# Mutations in a minibinder against Centromere protein X

The target is Centromere protein X from Gastropoda, possibly a single domain of it.

Target sequence: MSAKGATFKKNTVGAVLEQYFKDKKVSVKGNALILVTELFRVFVKEALSRAADQAKNEGDTRVTIEHFEKILAQLLLDM

Starting binder sequence: SSSDEDDEDAARRRRIHKILRKPFLGQLRAAVGPGGKVDEDKVDELIDVLLDASGPYSPEEFVEVSDELDDKVVALALAAVSASN

Backbone model:
């Protein structure tokens, strides 16, 4: 059914991204927005990775919002 | 008990949401510059998407969660600033 995480949802989100970049609407404002969206993507990936490490350090088999909260303050300082 | 844990998780969610709101709004406001507008409801949705992805999940599920989250994060950030009102 859902073959990959990108198959059913990419028409909505992925197409908007591709259209935005393909149009090459390169203004100062557009470039700053691209950089901020990349910053949010990096933040999200780093947050999930650090929360997973926190779960492993605690001997937990699942990652939870408790683990995320524990790493959040340092993550915000590092970014 | 599990009921107490659910209440604690809800409180954590609210605390994290408050902590993230100012930095997220600040970044988007800087990107749109003076005279630009940021839809704060979309920023709140963005934070909620992140918190929905914060678990519970196994480490093996991380890749699928991360990939789906990337698309949602970018779409919501663009939506927050693309309503030129």
């Amino acid at each position: 059914m859902s073959a990959k995480g990108a198959t059913f949802k990419k028409n909505t989100v992925g197409a908007v991204l591709e259209q935005y970049f393909k149009d090459k609407k390169v203004s100062v404002k557009g470039n700053a927005l691209i950089l901020v969206t990349e910053l949010f993507r990096v933040f999200v990936k780093e947050a999930l990775s650090r929360a997973a490490d926190q779960a492993k350090n605690e001997g937990d088999t699942r990652v939870t919002i408790e683990h995320f909260e524990k790493i959040l303050a340092q993550l915000l300082l590092d970014m | 008990s599990s009921s107490d844990e659910d209440d604690e998780d809800a409180a954590r969610r609210r605390r994290i949401h408050k902590i993230l709101r100012k930095p997220f709004l600040g970044q988007l406001r800087a990107a749109v510059g003076p005279g630009g507008k940021v839809d704060e409801d979309k920023v709140d949705e963005l934070i909620d998407v992140l918190l929905d992805a914060s678990g519970p999940y196994s480490p093996e599920e991380f890749v699928e969660v991360s990939d789906e989250l990337d698309d949602k994060v970018v779409a919501l950030a663009l939506a927050a600033v693309s309503a030129s009102n």

Nothing here is measured in a lab: the structures are predicted, and each effect is judged from the computed interface.

## Trial 1: aspartate 70 to alanine

In the starting binder, Asp70 on helix 3 forms salt bridges with the target's Arg41 and Lys45. What happens when it becomes alanine?

Predicted binding is far stronger, and this variant becomes the working design. Ala70 rests against target Arg41 and Val44, while the binder's loop gains a backbone hydrogen bond from Gly55 to target Val63. A small nonpolar group probably suits the spot beside Val44 better than a carboxylate, which is costly to strip of water.

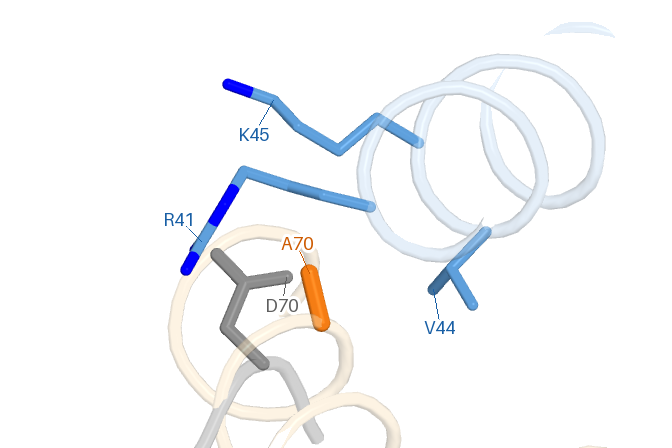
Binder aspartate 70 (gray) to alanine (orange), with target Arg41, Val44 and Lys45 in blue. Only one of the repeated predictions is pictured each time, with dashes for its possible hydrogen bonds; some don't hold up in repeat predictions, and the text doesn't count them.

## Trial 2: leucine 28 to histidine

Leu28, on the binder's first helix, touches target Val36 and Phe40. How does histidine fare in its place?

The modelled interaction gets weaker, so leucine stays. His28 still meets Phe40 but loses Val36, as does the binder's nearby Ala31. A flat, polar ring likely fits this greasy patch less well than leucine does.

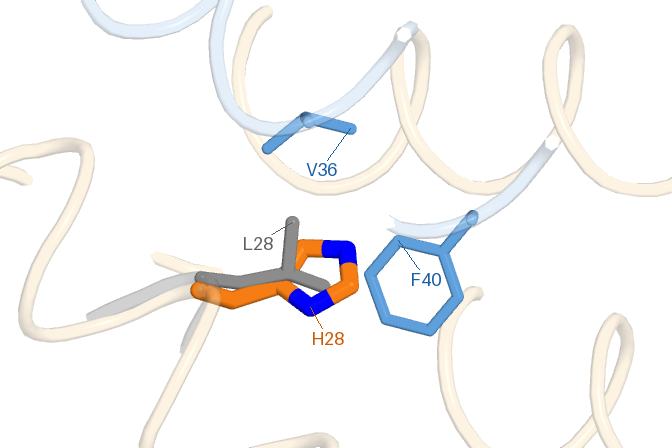
Binder leucine 28 to histidine, with target Val36 and Phe40.

## Trial 3: glycine 55 to glutamate

The binder's loop residue Gly55 shares a backbone hydrogen bond with target Val63. What follows from a mutation to glutamate?

Predicted binding is weaker, and the working design keeps glycine. Glu55 touches target Ile65, but the hydrogen bond disappears, and binder Ser54 loses target Thr64 and Ile65. Glycine may allow a backbone shape that holds the loop against the target.

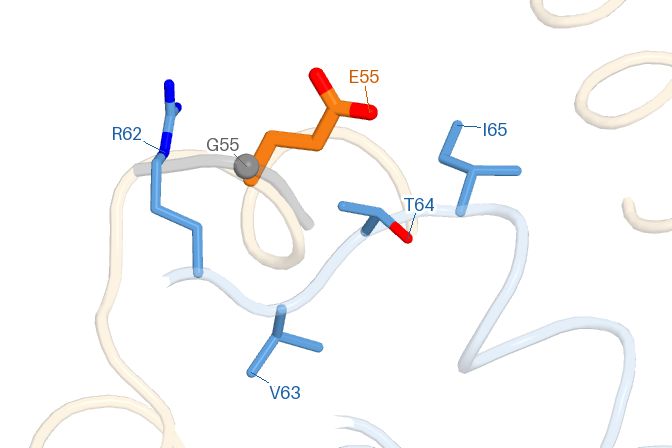
Binder glycine 55 to glutamate, with the old binder laid onto the new pose beside target Arg62, Val63, Thr64 and Ile65.

## Trial 4: alanine 30 to histidine

Ala30 on binder helix 1 has no lasting contact with the target. Does histidine change anything?

The modelled interaction is about the same, and alanine is retained. His30 finds no regular partner either, which suggests that this position lies outside the interface.

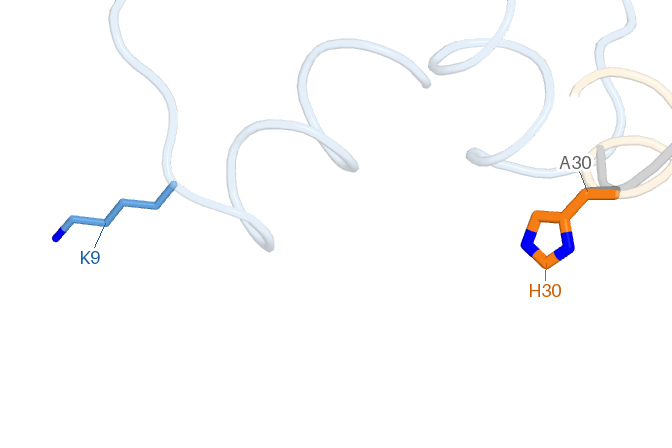
Binder alanine 30 to histidine, with target Lys9.

## Trial 5: leucine 50 to alanine

From binder helix 2, Leu50 reaches target Val44 and Phe68. What is the effect of alanine here?

It weakens predicted binding and is not carried forward. Ala50 makes no consistent contact with the target, although binder Gln27 picks up target Phe40 and binder Leu78 picks up target Leu33. A methyl group is probably too short to fill the nonpolar space that leucine occupies.

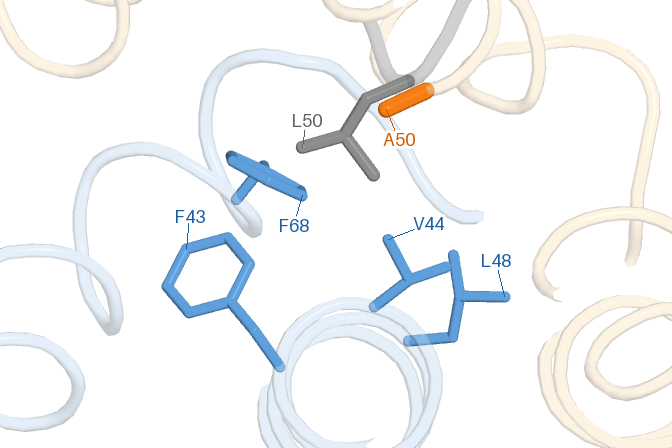
Binder leucine 50 to alanine, with target Phe43, Val44, Leu48 and Phe68.

## Trial 6: phenylalanine 24 to glutamate

Phe24 on binder helix 1 lies against the target's Phe40 and Phe43. How does the complex respond to glutamate?

The modelled interaction gets far weaker, so Phe24 remains. The variant cannot be placed reliably on the target, leaving its contacts unknown. A likely cause is the cost of burying a negative charge against aromatic rings that offer it no compensating partner.

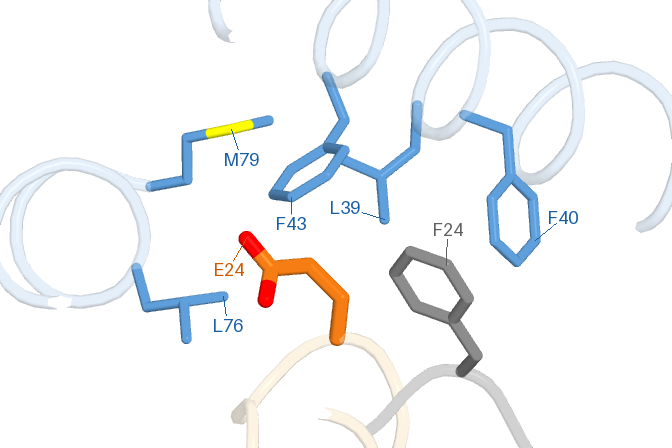
Binder phenylalanine 24 to glutamate, laid onto the earlier design's pose, with target Leu39, Phe40, Phe43, Leu76 and Met79.

## Trial 7: aspartate 71 to glutamate

Asp71 on binder helix 3 makes a salt bridge with target Arg41. What does lengthening it to glutamate do?

Predicted binding hardly moves, and the working design keeps aspartate. Glu71 forms the same salt bridge, and binder Ser66 now touches target Lys45. The flexible arginine can apparently pair with an acid of either length.

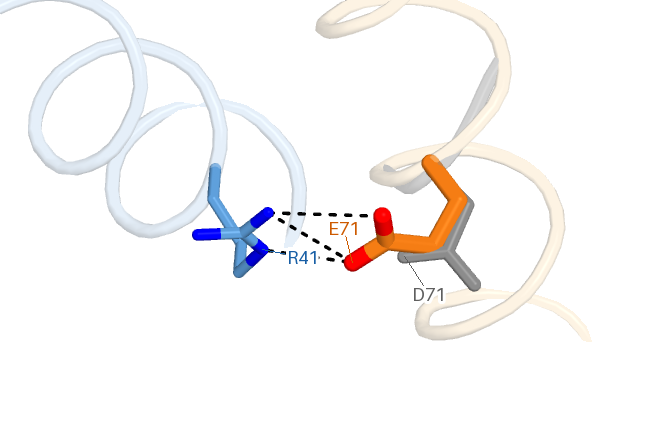
Binder aspartate 71 to glutamate, with target Arg41.

## Trial 8: tyrosine 57 to serine

In the binder's loop, Tyr57 is hydrogen bonded to target Val63, backbone to backbone. What if serine takes its place?

There is little change in the modelled interaction, and tyrosine stays. Ser57 preserves the hydrogen bond, though binder Phe62 loses target Ala52. Because the bond uses main-chain atoms, the ring is probably dispensable.

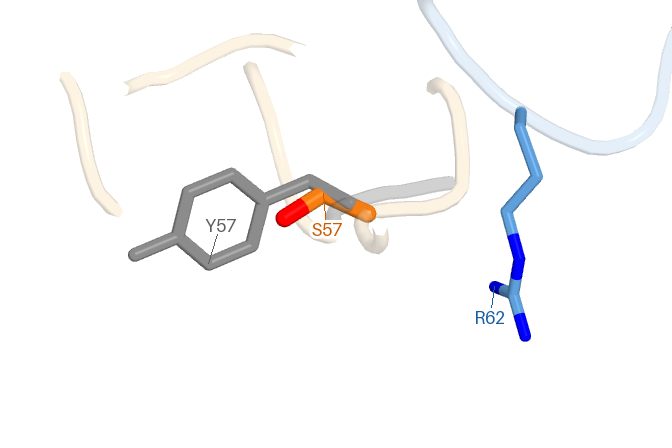
Binder tyrosine 57 to serine, with target Arg62.

## Trial 9: valine 74 to aspartate

Val74 on binder helix 3 contacts target Thr37 and Arg41. How does aspartate compare?

The two are about level in predicted binding, so valine is kept. Asp74 still touches Thr37 and forms a salt bridge with Arg41. Elsewhere, binder Ser66 and Leu78 gain target Lys45 and Leu33, respectively. The charge pairing may roughly repay the loss of valine's nonpolar surface.

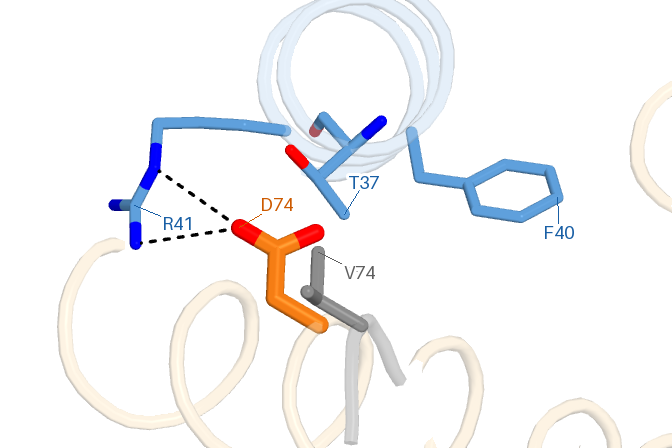
Binder valine 74 to aspartate, with target Thr37, Phe40 and Arg41.

## Trial 10: phenylalanine 62 to methionine

Phe62 on binder helix 3 sits among target Leu48, Ala51, Ala52 and Val63. What comes of exchanging it for methionine?

The modelled interaction gets stronger, and Met62 joins the working design. It touches only Leu48 and Val63, while binder Arg13 gains target Ile65 and binder Leu69 loses target Val44. These contacts do not explain the improvement, though a flexible chain may settle here more easily than a rigid ring.

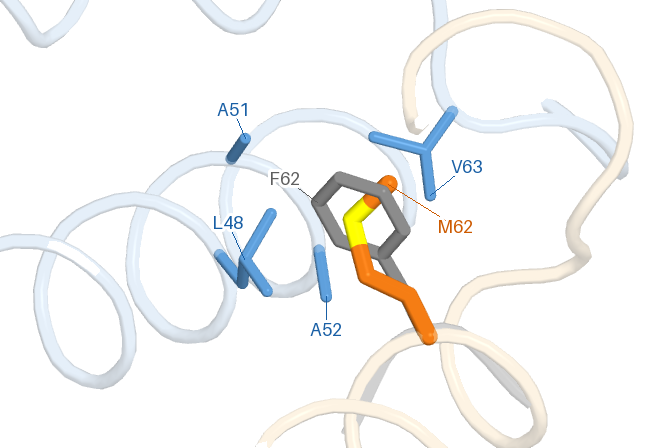
Binder phenylalanine 62 to methionine, with target Leu48, Ala51, Ala52 and Val63.

## Trial 11: isoleucine 16 to valine

Ile16 on binder helix 1 meets target Ile65, Phe68, Glu69 and Leu72. Does shortening it to valine matter?

Predicted binding is essentially unchanged, and isoleucine remains. Val16 no longer reaches Phe68 but holds the other partners, which seem to be enough for a branched, nonpolar residue here.

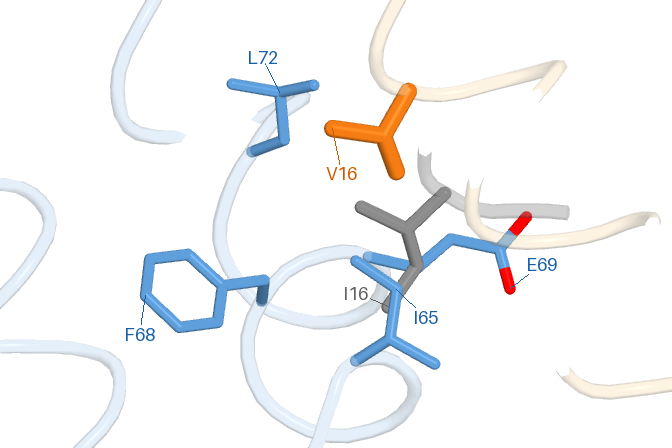
Binder isoleucine 16 to valine, with target Ile65, Phe68, Glu69 and Leu72.

## Trial 12: serine 54 to phenylalanine

Ser54 in the binder's loop touches target Thr64 and Ile65. What happens with phenylalanine at this position?

Predicted binding is stronger, and the working design takes up the mutation. Phe54 keeps those neighbours and extends to target Leu48, Ala51, Val63 and Phe68. The ring appears to fill a hydrophobic pocket, outweighing losses elsewhere, such as the contact between binder Asp9 and target Ile65.

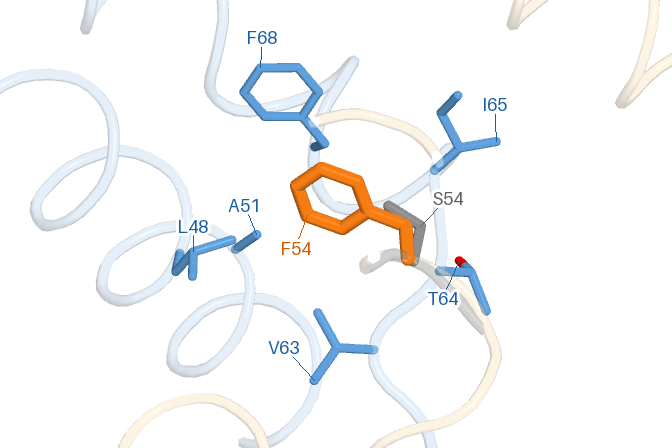
Binder serine 54 to phenylalanine, with target Leu48, Ala51, Val63, Thr64, Ile65 and Phe68.

## Trial 13: arginine 15 to glutamate

Arg15 on binder helix 1 forms a salt bridge with target Glu69. What does reversing its charge with glutamate do?

The modelled interaction stays much as it is, and arginine is retained. Glu15 has no stable target contact, and binder Arg13 loses target Ile65. The original salt bridge probably contributes little, as is common when water can compete for both charges.

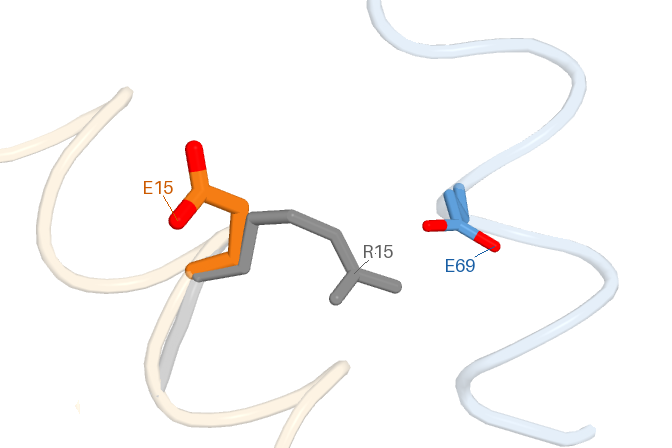
Binder arginine 15 to glutamate, with target Glu69.

## Trial 14: phenylalanine 54 to isoleucine

The binder's loop residue Phe54 contacts target Leu48, Ala51, Val63, Thr64, Ile65 and Phe68. How does isoleucine perform there?

Predicted binding is far weaker, so phenylalanine stays. Ile54 reaches only Thr64, Ile65 and Phe68, and binder Leu50 loses target Val44. Being hydrophobic seems insufficient: isoleucine lacks the ring's reach and, unlike serine or phenylalanine, branches next to the backbone, which may strain the loop.

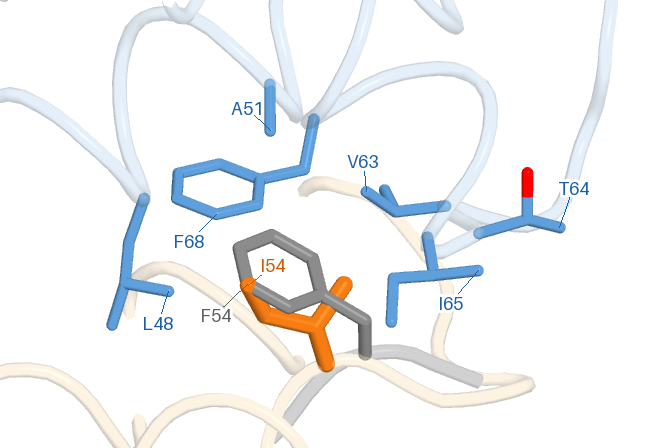
Binder phenylalanine 54 to isoleucine, with target Leu48, Ala51, Val63, Thr64, Ile65 and Phe68.

## Trial 15: phenylalanine 24 to leucine

Binder Phe24, on helix 1, still rests against target Phe40 and Phe43. What results from a mutation to leucine?

The modelled interaction is about as strong as before, and the working design keeps Phe24. Leu24 touches the same rings, while binder Leu50 loses target Val44. Set beside the glutamate result, this suggests that the site needs nonpolar bulk, aromatic or not.

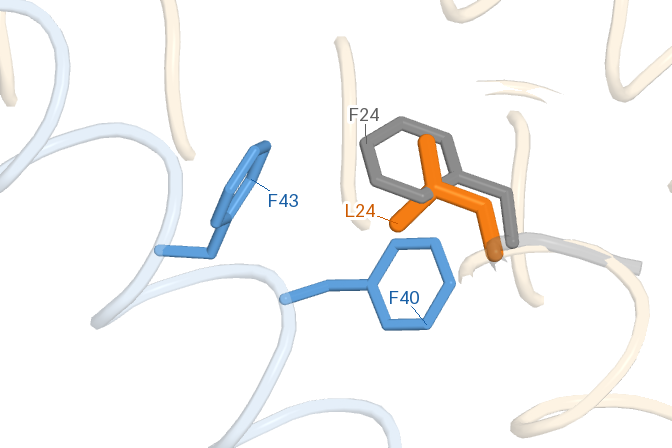
Binder phenylalanine 24 to leucine, with target Phe40 and Phe43.

## Trial 16: glutamine 27 to valine

Gln27 on binder helix 1 leans on target Leu39. What is the effect of valine?

Predicted binding shows no clear shift, so glutamine remains. Val27 touches target Val36 as well as Leu39, while binder Leu50 parts from target Val44. The added contact may be too peripheral to matter, or may be offset by that loss.

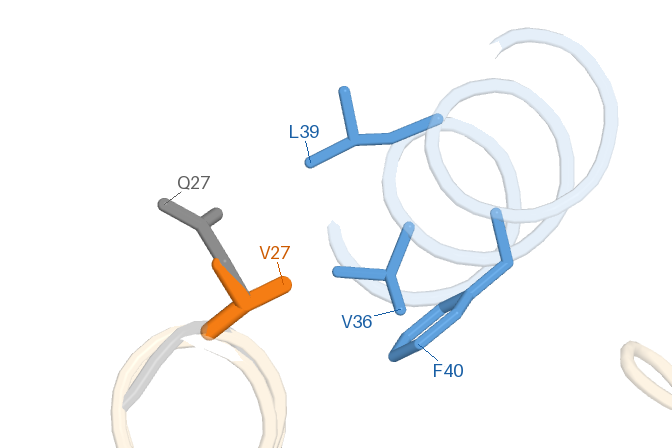
Binder glutamine 27 to valine, with target Val36, Leu39 and Phe40.

## Trial 17: leucine 46 to methionine

Leu46 on binder helix 2 adjoins target Phe40. How does methionine fare?

It leaves the modelled interaction roughly unchanged and is not adopted. Met46 keeps the Phe40 contact. Binder Ala70 gains target Lys45, while binder Leu50 and Leu69 lose target Val44 and binder Val73 loses Phe40. Despite this reshuffling, either nonpolar chain seems able to cover the ring.

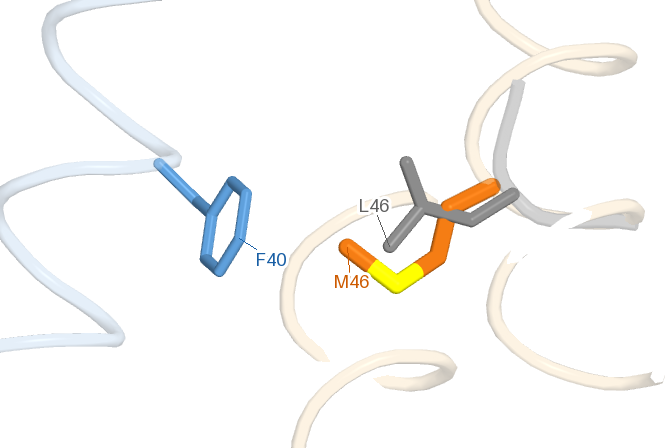
Binder leucine 46 to methionine, with target Phe40.

## Trial 18: leucine 50 to valine

In the working design, Leu50 on helix 2 touches target Val44. What happens when it becomes valine?

Predicted binding is about the same, and leucine stays. Val50 only grazes Val44, and binder Phe54 loses target Leu48. Valine may supply enough bulk where alanine does not, although Phe54 is absent from the alanine trial and could make this position less important.

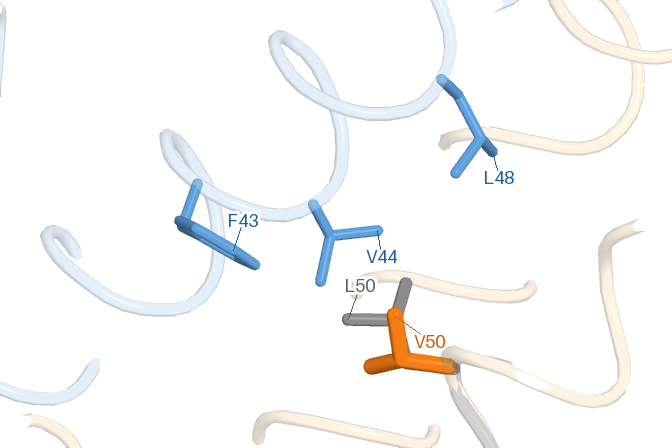
Binder leucine 50 to valine, with target Phe43, Val44 and Leu48.

## The final design

The best design overall combines aspartate 70 to alanine, phenylalanine 62 to methionine and serine 54 to phenylalanine. Its predicted binding is far stronger than that of the starting binder, and its interface is modelled with confidence.

Final binder sequence: SSSDEDDEDAARRRRIHKILRKPFLGQLRAAVGPGGKVDEDKVDELIDVLLDAFGPYSPEEMVEVSDELADKVVALALAAVSASN

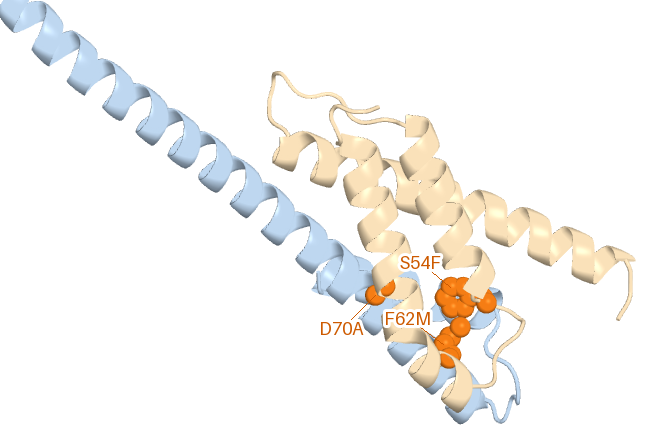
The whole final complex, with the target in pale blue, the binder in pale orange and the side chains that differ from the start as orange spheres.

## What this target wants from a binder

The predictions favor nonpolar cover for the target's hydrophobic surface, which includes Val36, Phe40, Phe43, Val44, Leu48 and Phe68. On the binder, that means phenylalanine or leucine at 24, leucine at 28, and leucine or valine at 50. Isoleucine or valine serves at 16, and leucine or methionine at 46. On helix 3, methionine is preferred to phenylalanine at 62, and alanine is much preferred to aspartate at 70.

In the binder's loop, the predictions favor phenylalanine at 54, reaching toward target Leu48 and Ala51, and glycine at 55, with backbone hydrogen bonds from positions 55 and 57 to target Val63. Binder positions 15, 27, 30, 57, 71 and 74 each tolerate the one alternative tried, and individual salt bridges appear to add little.

The modelled results argue against glutamate at binder position 24 or 55, histidine at 28, alanine at 50, isoleucine at 54 and aspartate at 70. Together, they suggest keeping polar groups off the hydrophobic surface and matching each nonpolar side chain to the shape of its site.